# Reshaping a minibinder against a LUD domain protein

The target is a LUD domain-containing protein from Synergistota, or possibly one domain of it: MNPMLEKNKAIWEETNKKLGESVVKALVSKGYKAYYFPSSKEAAQKILEMIPSGSTVGVPGTCTVREMGLMELLAEKGCTINHHWDPSLSPEERKKKLQEELLSDYYITSTNALTTDGTFVNIDGTGNRVAGMAWGTNKLIFVVGINKICPDIESAIKRVHNVATPPNAIRLNYDVPCTKLGYCVDCNSPNRVCRATLILDRAPFGREIHVFIIGEALGY

The starting binder has 88 residues: DDDDDDDEVEVRLRVRLDDAKDKDVDQILEQLFDLIRDIKNAPIMIEFDDDTLEIEIEVEVDEEDREKMEKRLEKIKKKLEKLFKKLQ

In silico complex, binder last:
């Protein structure tokens, strides 16, 4: 086995730990309940413990949550998972599912970017995900891979456009320039997917929000 | 064979500080992260609500190291509690 690969793995683990600790501290100062977990498996177990059997859980279409296997674990525990990804849904059924997601007991999502000082930056095509982040009377859970951390809002916006959006647009089969180029050209396509931007500076008043920073890369 | 982790046990640090203020929380967390600098990568859970700061750290260690880590975490807990009393 290559010794430098093993050494660099340990160095990255230490780096991710320090970055995660810094972000957790910033998030606590901004009114969030904040957690650092070295792995997605450990984070998933804690989330599973947090959510009672029989709860409804809304998931607005994040690859991070799916990569963790969290939906399956929660369903096995007896939770109802509300999502809108079934391709057989009619447009009317999909609209109803989107509402059920938002109104679930728990709303679990990732973020496109998070700054080291604890600011969330998201750009949404449908607007449902940013609406659920900005407002709700239910409990919000953010699950954030270490790859989402940026130094400031400017860098975060660039990350969303250049790193998160092209693969997501490819996955959803949108006909936009970034799916052909692999990077953002700030297009003016009628099919532009970057439509609603949210900058969440701190936890909104009165909402219970949990943020799981995970020392692994997850999602886009 | 990377399955040697089967012999590991979990040791927990739990700290609850009532009547904390924002500036106290910042100083306590700064001290916490300094004190755990040499503890291997472990889950950290921090909640600050209704002026109550709750901290939990879950450390997996080999069974033979359990008592040593328990003593180390208890020492960290006492240092955080002492700092908090000073800030009061």
């Amino acid at each position: 086995m290559n010794p430098m690969l093993e050494k660099n793995k340990a160095i990255w683990e230490e780096t991710n730990k320090k970055l995660g600790e810094s972000v957790v501290k910033a998030l606590v100062s901004k009114g969030y309940k904040a957690y650092y977990f070295p792995s997605s498996k450990e984070a998933a177990q804690k989330i599973l413990e947090m959510i009672p059997s029989g709860s409804t859980v809304g998931v607005p279409g994040t690859c991070t949550v799916r990569e963790m296997g969290l939906m399956e674990l929660l369903a096995e525990k007896g939770c109802t998972i509300n999502h809108h990804w079934d391709p057989s849904l009619s447009p009317e059924e999909r609209k109803k599912k989107l509402q059920e997601e938002l109104l679930s007991d728990y709303y679990i999502t990732s973020t496109n970017a998070l700054t080291t000082d604890g600011t969330f930056v998201n750009i949404d095509g449908t607007g449902n995900r940013v609406a659920g982040m900005a407002w709700g009377t239910n409990k919000l859970i953010f699950v954030v891979g270490i790859n989402k951390i940026c130094p400031d809002i400017e860098s975060a916006i660039k990350r969303v456009h250049n790193v998160a959006t092209p693969p997501n647009a490819i996955r959803l089969n949108y006909d936009v320039p970034c799916t052909k180029l692999g990077y953002c050209v700030d297009c003016n396509s009628p099919n532009r997917v970057c439509r609603a931007t949210l900058i969440l500076d701190r936890a909104p008043f009165g909402r219970e929000i949990h943020v799981f920073i995970i020392g692994e890369a997850l999602g886009y | 064979d990377d399955d040697d982790d089967d012999d590991e046990v979990e040791v927990r640090l739990r700290v609850r500080l009532d009547d904390a203020k924002d500036k106290d929380v910042d100083q306590i967390l700064e001290q916490l992260f300094d004190l755990i600098r040499d503890i291997k990568n472990a889950p950290i859970m921090i909640e600050f609500d209704d002026d109550t700061l709750e901290i939990e750290i879950e450390v997996e260690v080999d069974e033979e190291d359990r008592e040593k880590m328990e003593k180390r975490l208890e020492k960290i807990k006492k240092k955080l509690e002492k700092l908090f009393k000073k800030l009061q």

The target site joins a helix bearing Lys17, Glu21, Val24, Lys25 and Val28 to a strand running from Lys33 to Phe37. The binder lays its first helix against the target helix and pairs its second strand with the target strand. All structures and binding effects here are predicted by computation, not measured. Every change is made to the binder.

## Design 1

How do Asp26Gln, Pro43Val and Ile46Met affect the starting binder?

They are predicted to be strongly deleterious, leaving no reliable binding arrangement. Pro43 had rested on target Phe37 and Pro38, and Ile46 on target Val24 and Val28, while Asp26 only grazed target Lys25. Disturbing the second strand twice may be costly, but the changes cannot be separated.

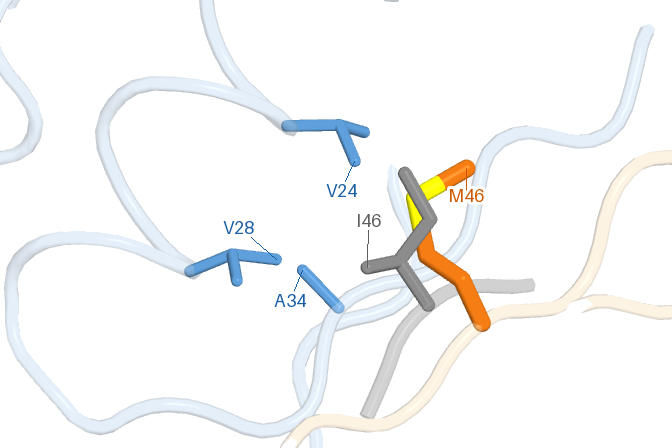
Ile46Met beside target Val24, Val28 and Ala34, with the old side chain gray, the new one orange and target residues blue. Here and below, any dashes link polar atoms that lie close in one sampled model; the description keeps to bonds found in a majority of the models.

## Design 2

What follows from Asp26Glu, Phe33Asn and Arg37Leu in the first helix?

The design underperforms badly in silico, and its placement becomes uncertain. Asp26 and Arg37 had made only glancing contacts, whereas Phe33 lay against target Glu21. Losing that broad ring is a plausible cause, though unproven.

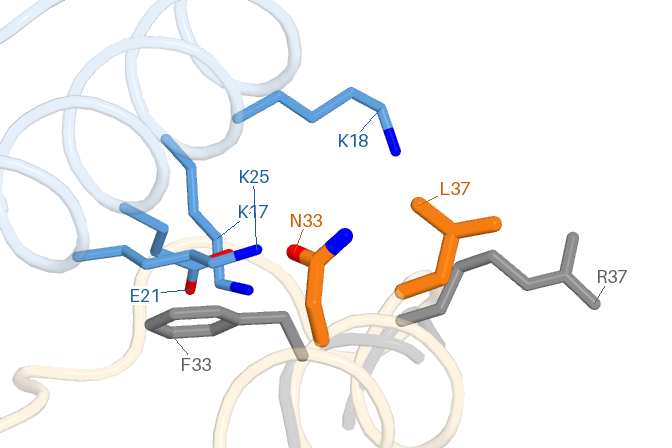
Phe33Asn and Arg37Leu near target Lys17, Lys18, Glu21 and Lys25.

## Design 3

What happens with Val15Leu, Asp22Met and Glu60Lys?

The calculation favors them, and all three are carried forward in the best design so far. None of the old residues held a steady target contact. Now Met22 reaches target Ser29, Lys60 brushes target Glu42, and Leu15 makes no lasting contact. The methionine's added packing may help offset the lost salt bridge between binder Glu47 and target Lys33, but the credit belongs to the group.

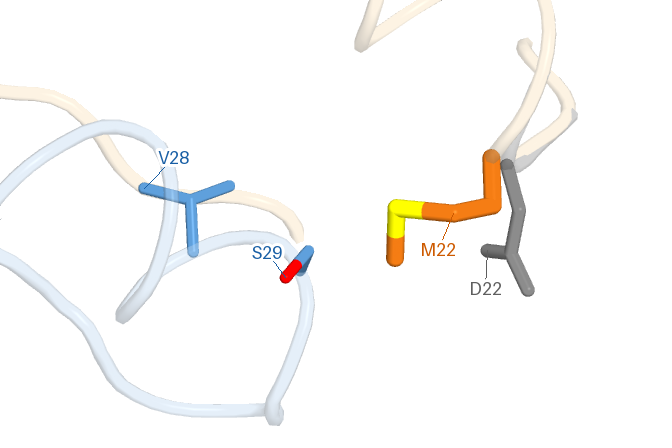
Asp22Met near target Val28 and Ser29.

## Design 4

Does Asn41Gln, in the loop before the second strand, matter?

It is predicted to be neutral and is not kept. Asn41 touched target Lys17, Tyr36 and Pro38 and hydrogen-bonded to Tyr36. The longer glutamine retains only Pro38, while binder Glu47 regains its salt bridge to target Lys33. The asparagine's hydrogen bond appears dispensable.

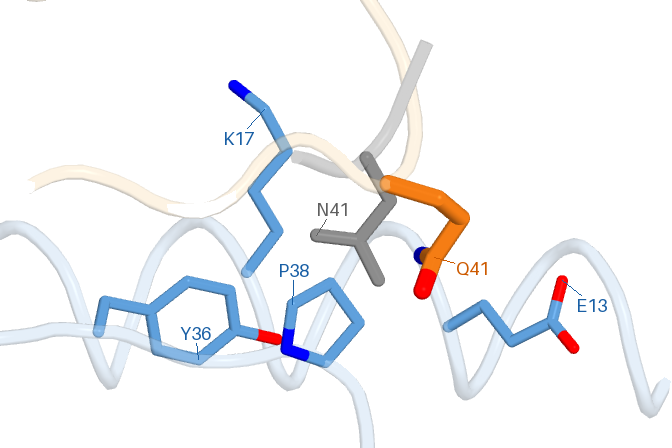
Asn41Gln among target Glu13, Lys17, Tyr36 and Pro38.

## Design 5

How does Asn41Gln fare together with Phe33Tyr and Ile46Tyr?

The calculation strongly disfavors the trio and finds no dependable complex. Because Asn41Gln was neutral alone, suspicion falls on the tyrosines. One adds a hydroxyl to a ring that lay on target Glu21 and Lys25. The other may be too bulky for the space beside target Val24 and Val28.

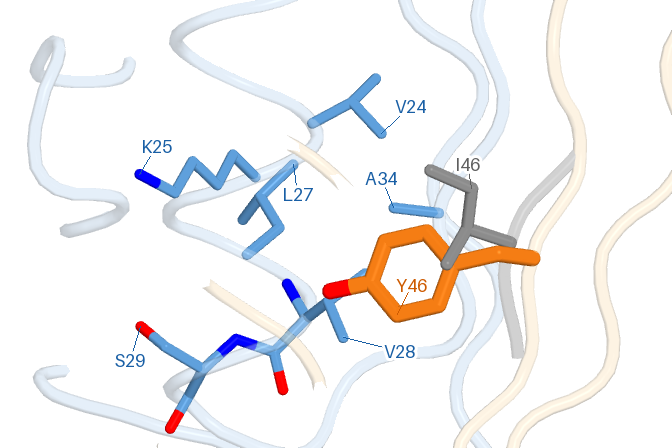
Ile46Tyr, laid onto the earlier design's pose, near target Val24, Lys25, Leu27, Val28, Ser29 and Ala34.

## Design 6

What do Leu29Gln, Pro43Glu and Ile46Met do?

This design is predicted to bind more weakly than the best design so far. Unlike Leu29, polar Gln29 misses target Val28, keeping only Lys25. Glu43 holds target Phe37 but loses Pro38 and brings a negative charge close to target Glu42. Met46 preserves the isoleucine's contacts, so lost hydrophobic packing at 29 and repulsion at 43 are the more visible suspects.

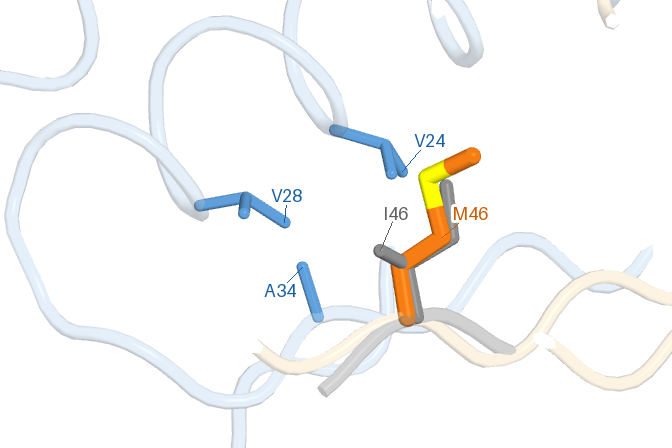
Ile46Met against target Val24, Val28 and Ala34.

## Design 7

What is the effect of Met45His alone?

It underperforms in silico. Flexible Met45 spanned target Tyr35, Phe37 and Lys46, while the histidine ring meets only Tyr35. Nearby, binder Glu47 loses its hold on that tyrosine and binder Asp49 its salt bridge to target Lys33. The ring may unsettle its neighbors, and salt bridges gained elsewhere do not compensate.

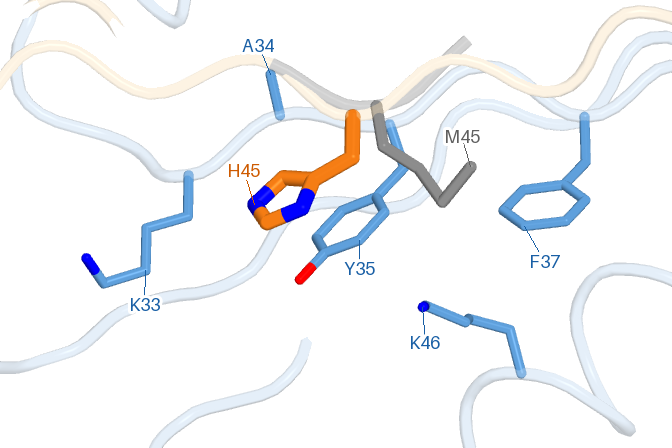
Met45His over target Lys33, Ala34, Tyr35, Phe37 and Lys46.

## Design 8

Where do Phe33His, Ile36Tyr and Ile46Asn lead?

Binding is predicted to be much weaker, with no trustworthy docking. Two hydrophobic contact residues become more polar, and Ile36, whose backbone hydrogen-bonded to target Lys17, grows larger. Asparagine's amide seems a poor partner for the target valines, although any of the changes could contribute.

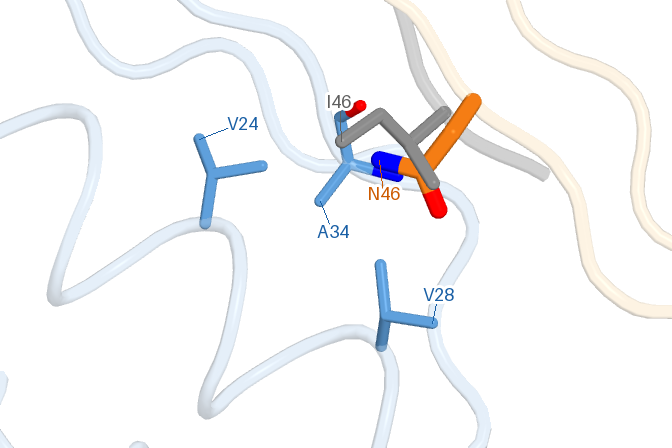
Ile46Asn, laid onto the earlier design's pose, beside target Val24, Val28 and Ala34.

## Design 9

How do Asp26Asn, Met45Ile and Asp65Tyr compare with the best design so far?

The calculation disfavors them. Asn26 settles against target Lys25, and position 65 remains without steady contact. Like histidine, branched Ile45 keeps target Tyr35 but misses Phe37 and Lys46. A bulky residue lacking methionine's reach may fit poorly here.

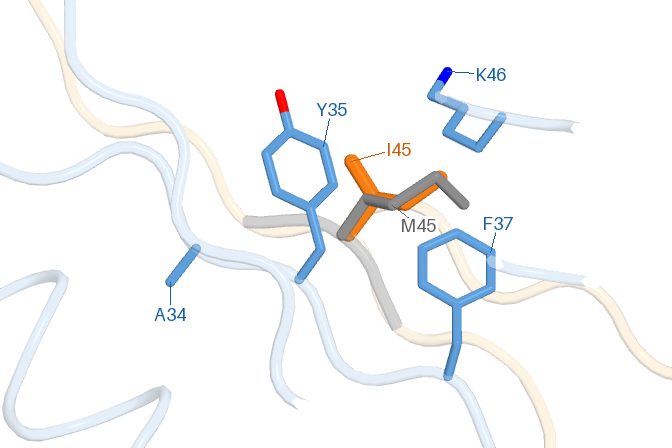
Met45Ile near target Ala34, Tyr35, Phe37 and Lys46.

## Design 10

What comes of Glu30Asp, Pro43Ser and Met45Gly?

The design outperforms in silico and becomes the best design so far, carrying all three forward. Asp30 forms a salt bridge with target Lys25, which Glu30 only skimmed. Ser43 keeps target Phe37 but not Pro38, and Gly45 gives up nearly all the methionine's packing.

Elsewhere, binder Ile44 gains packing on target Tyr36, and binder Glu56 pairs with target Lys46. Removing a side chain may make room for neighbors in a way histidine and isoleucine cannot, but no change is isolated.

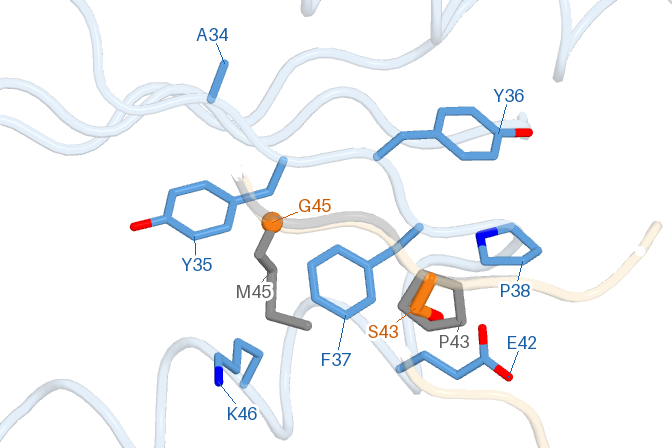
Pro43Ser and Met45Gly along target Ala34, Tyr35, Tyr36, Phe37, Pro38, Glu42 and Lys46.

## Design 11

What about Phe33Ala, Ala42His and Ile46Lys?

They are predicted to be severely deleterious, and the complex is no longer well defined. Ala42 had been marginal to the interface. More likely culprits are removing the ring from target Glu21 and placing a charge against the nonpolar target Val24 and Val28.

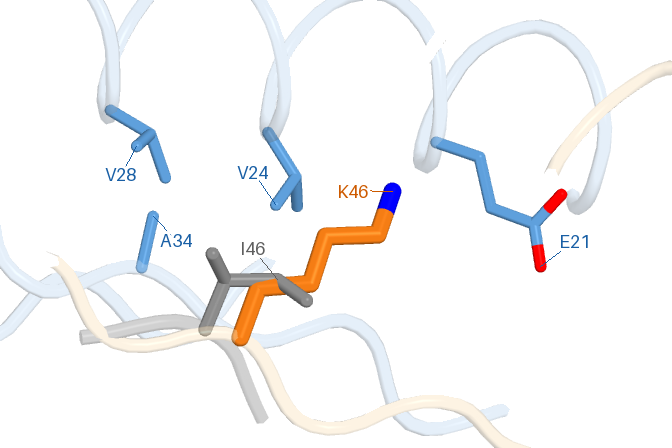
Ile46Lys near target Glu21, Val24, Val28 and Ala34.

## Design 12

Does Lys68Glu, a charge reversal in the second helix, alter anything?

The calculation is essentially indifferent, and the change is dropped. Neither side chain steadily touches the target, which probably explains the tolerance.

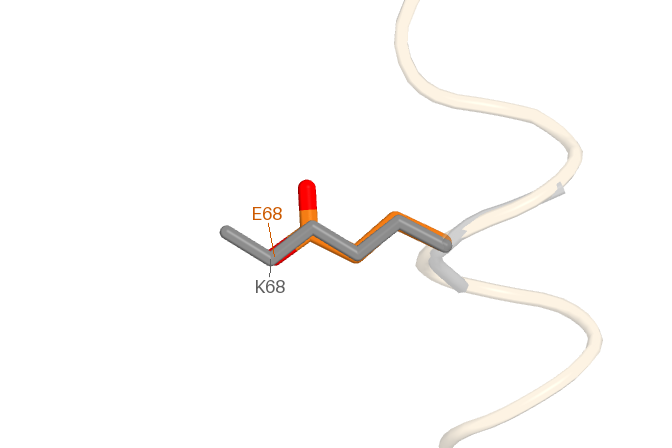
Lys68Glu, with no target residue close enough to draw.

## Design 13

How does the binder respond to Val25Ile, Ala42Gly and Glu47Tyr?

It is predicted to bind far more weakly. Positions 25 and 42 remain peripheral. Tyr47 still lies on target Lys33 and Tyr35 but lacks the glutamate's hydrogen bond to Tyr35. Binder Ile44 also loses its packing, and binder Ile36 its backbone bond to target Lys17. These scattered losses suggest a wider shift, whose source the contacts do not identify.

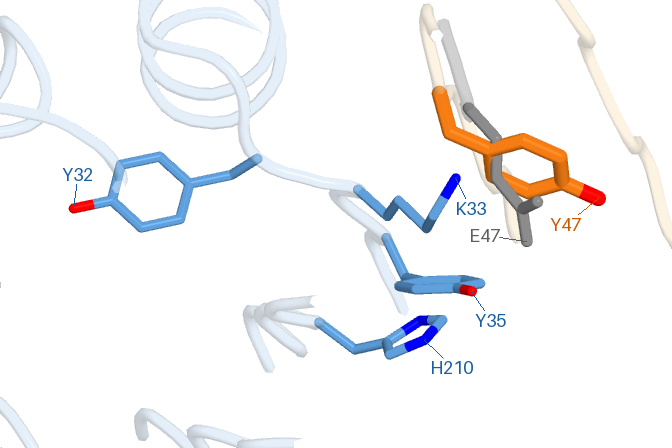
Glu47Tyr near target Tyr32, Lys33, Tyr35 and His210.

## Design 14

What does Arg37Trp do?

It performs about the same in silico and is not adopted. Arginine skirted target Lys17 and Lys18, and tryptophan merely brushes Lys17, so the large ring apparently finds little to grip.

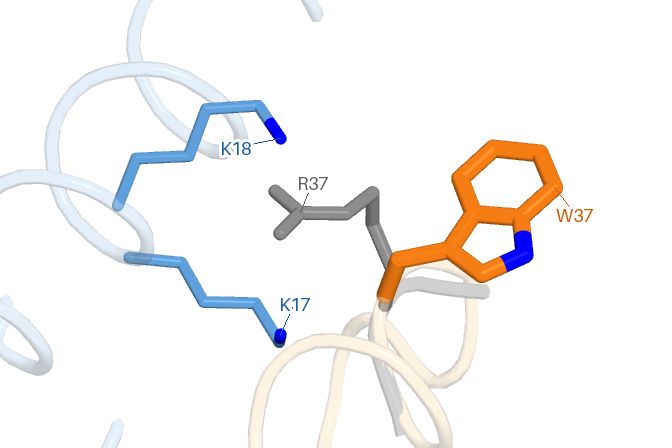
Arg37Trp beside target Lys17 and Lys18.

## Design 15

What is the result of Ile44Tyr in the second strand?

It is predicted to be beneficial and joins the best design so far. Both residues pack on target Tyr36 and pair with its backbone, but tyrosine contacts target Val24 in place of Glu21. The ring plausibly fills the space between the target's helix and strand better.

Binder Arg37 now bridges to target Glu21 and takes over from Ile36 in hydrogen-bonding to target Lys17. Binder Arg12 gains a salt bridge to target Glu49.

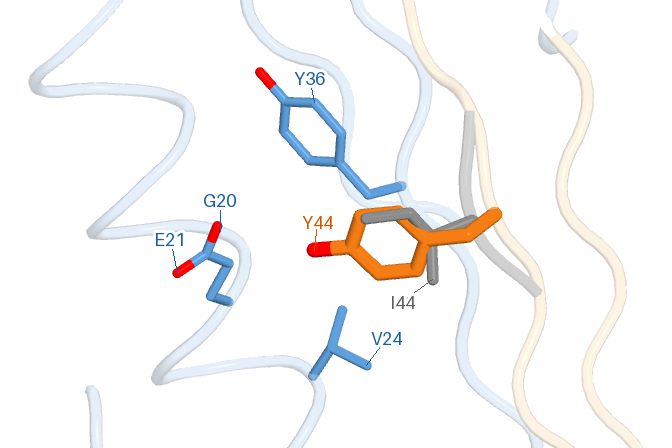
Ile44Tyr among target Gly20, Glu21, Val24 and Tyr36.

## Design 16

What do Arg37Ser, Ile46Val and Glu64Lys change?

Together they are predicted to be neutral and are not retained. Ser37 loses the salt bridge to target Glu21 but keeps the backbone bond to Lys17, which binder Ile36 also regains. Shorter Val46 gives up target Val24 while retaining Val28 and backbone pairing with Ala34. Position 64 has no steady contact either way. A similar branched, hydrophobic residue thus seems tolerable at 46.

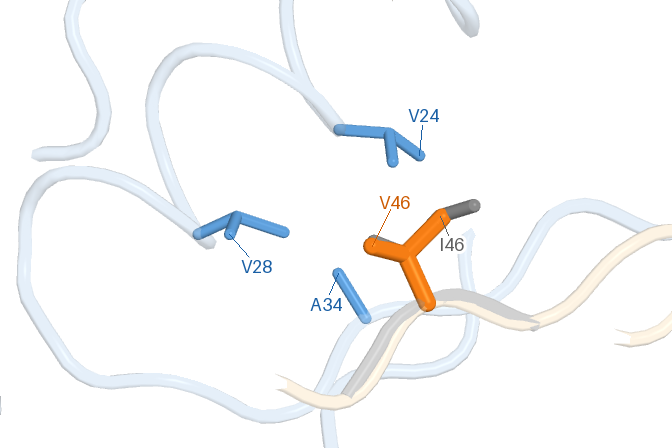
Ile46Val beside target Val24, Val28 and Ala34.

## What this target wants

Design 15 is the overall best and far outperforms the start in silico, with a confidently predicted interface. It carries Val15Leu, Asp22Met, Glu30Asp, Pro43Ser, Ile44Tyr, Met45Gly and Glu60Lys.

Its sequence is: DDDDDDDEVEVRLRLRLDDAKMKDVDQILDQLFDLIRDIKNASYGIEFDDDTLEIEIEVKVDEEDREKMEKRLEKIKKKLEKLFKKLQ

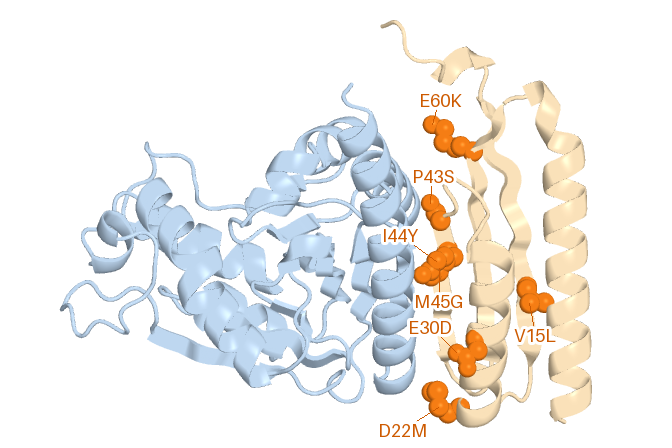
The final complex, with the target pale blue, the binder pale orange and side chains that differ from the start as orange spheres.

The predictions favor a binder strand whose positions 44 and 46 pair with the backbone of target Tyr36 and Ala34. Tyrosine at 44 is the only gain shown by a single change. Isoleucine or valine suits 46, next to the target's valines. Leu29 and Phe33 supply hydrophobic packing from the binder's helix, and Met22 extends it to target Ser29.

Around this core, the favored design places small residues at 43 and 45, and Glu47 against target Tyr35. Its acidic side chains meet the target's lysines: Asp26 and Asp30 at Lys25, Asp49 at Lys33, and Glu56 and Glu58 at Lys46. Binder positions 37, 41 and 68 appear more forgiving.

The calculations argue against histidine at 45 and, from combined changes only, against isoleucine at 45, tyrosine at 47, glutamine at 29, a negative charge at 43, replacing Phe33, and polar, charged or aromatic side chains at 46.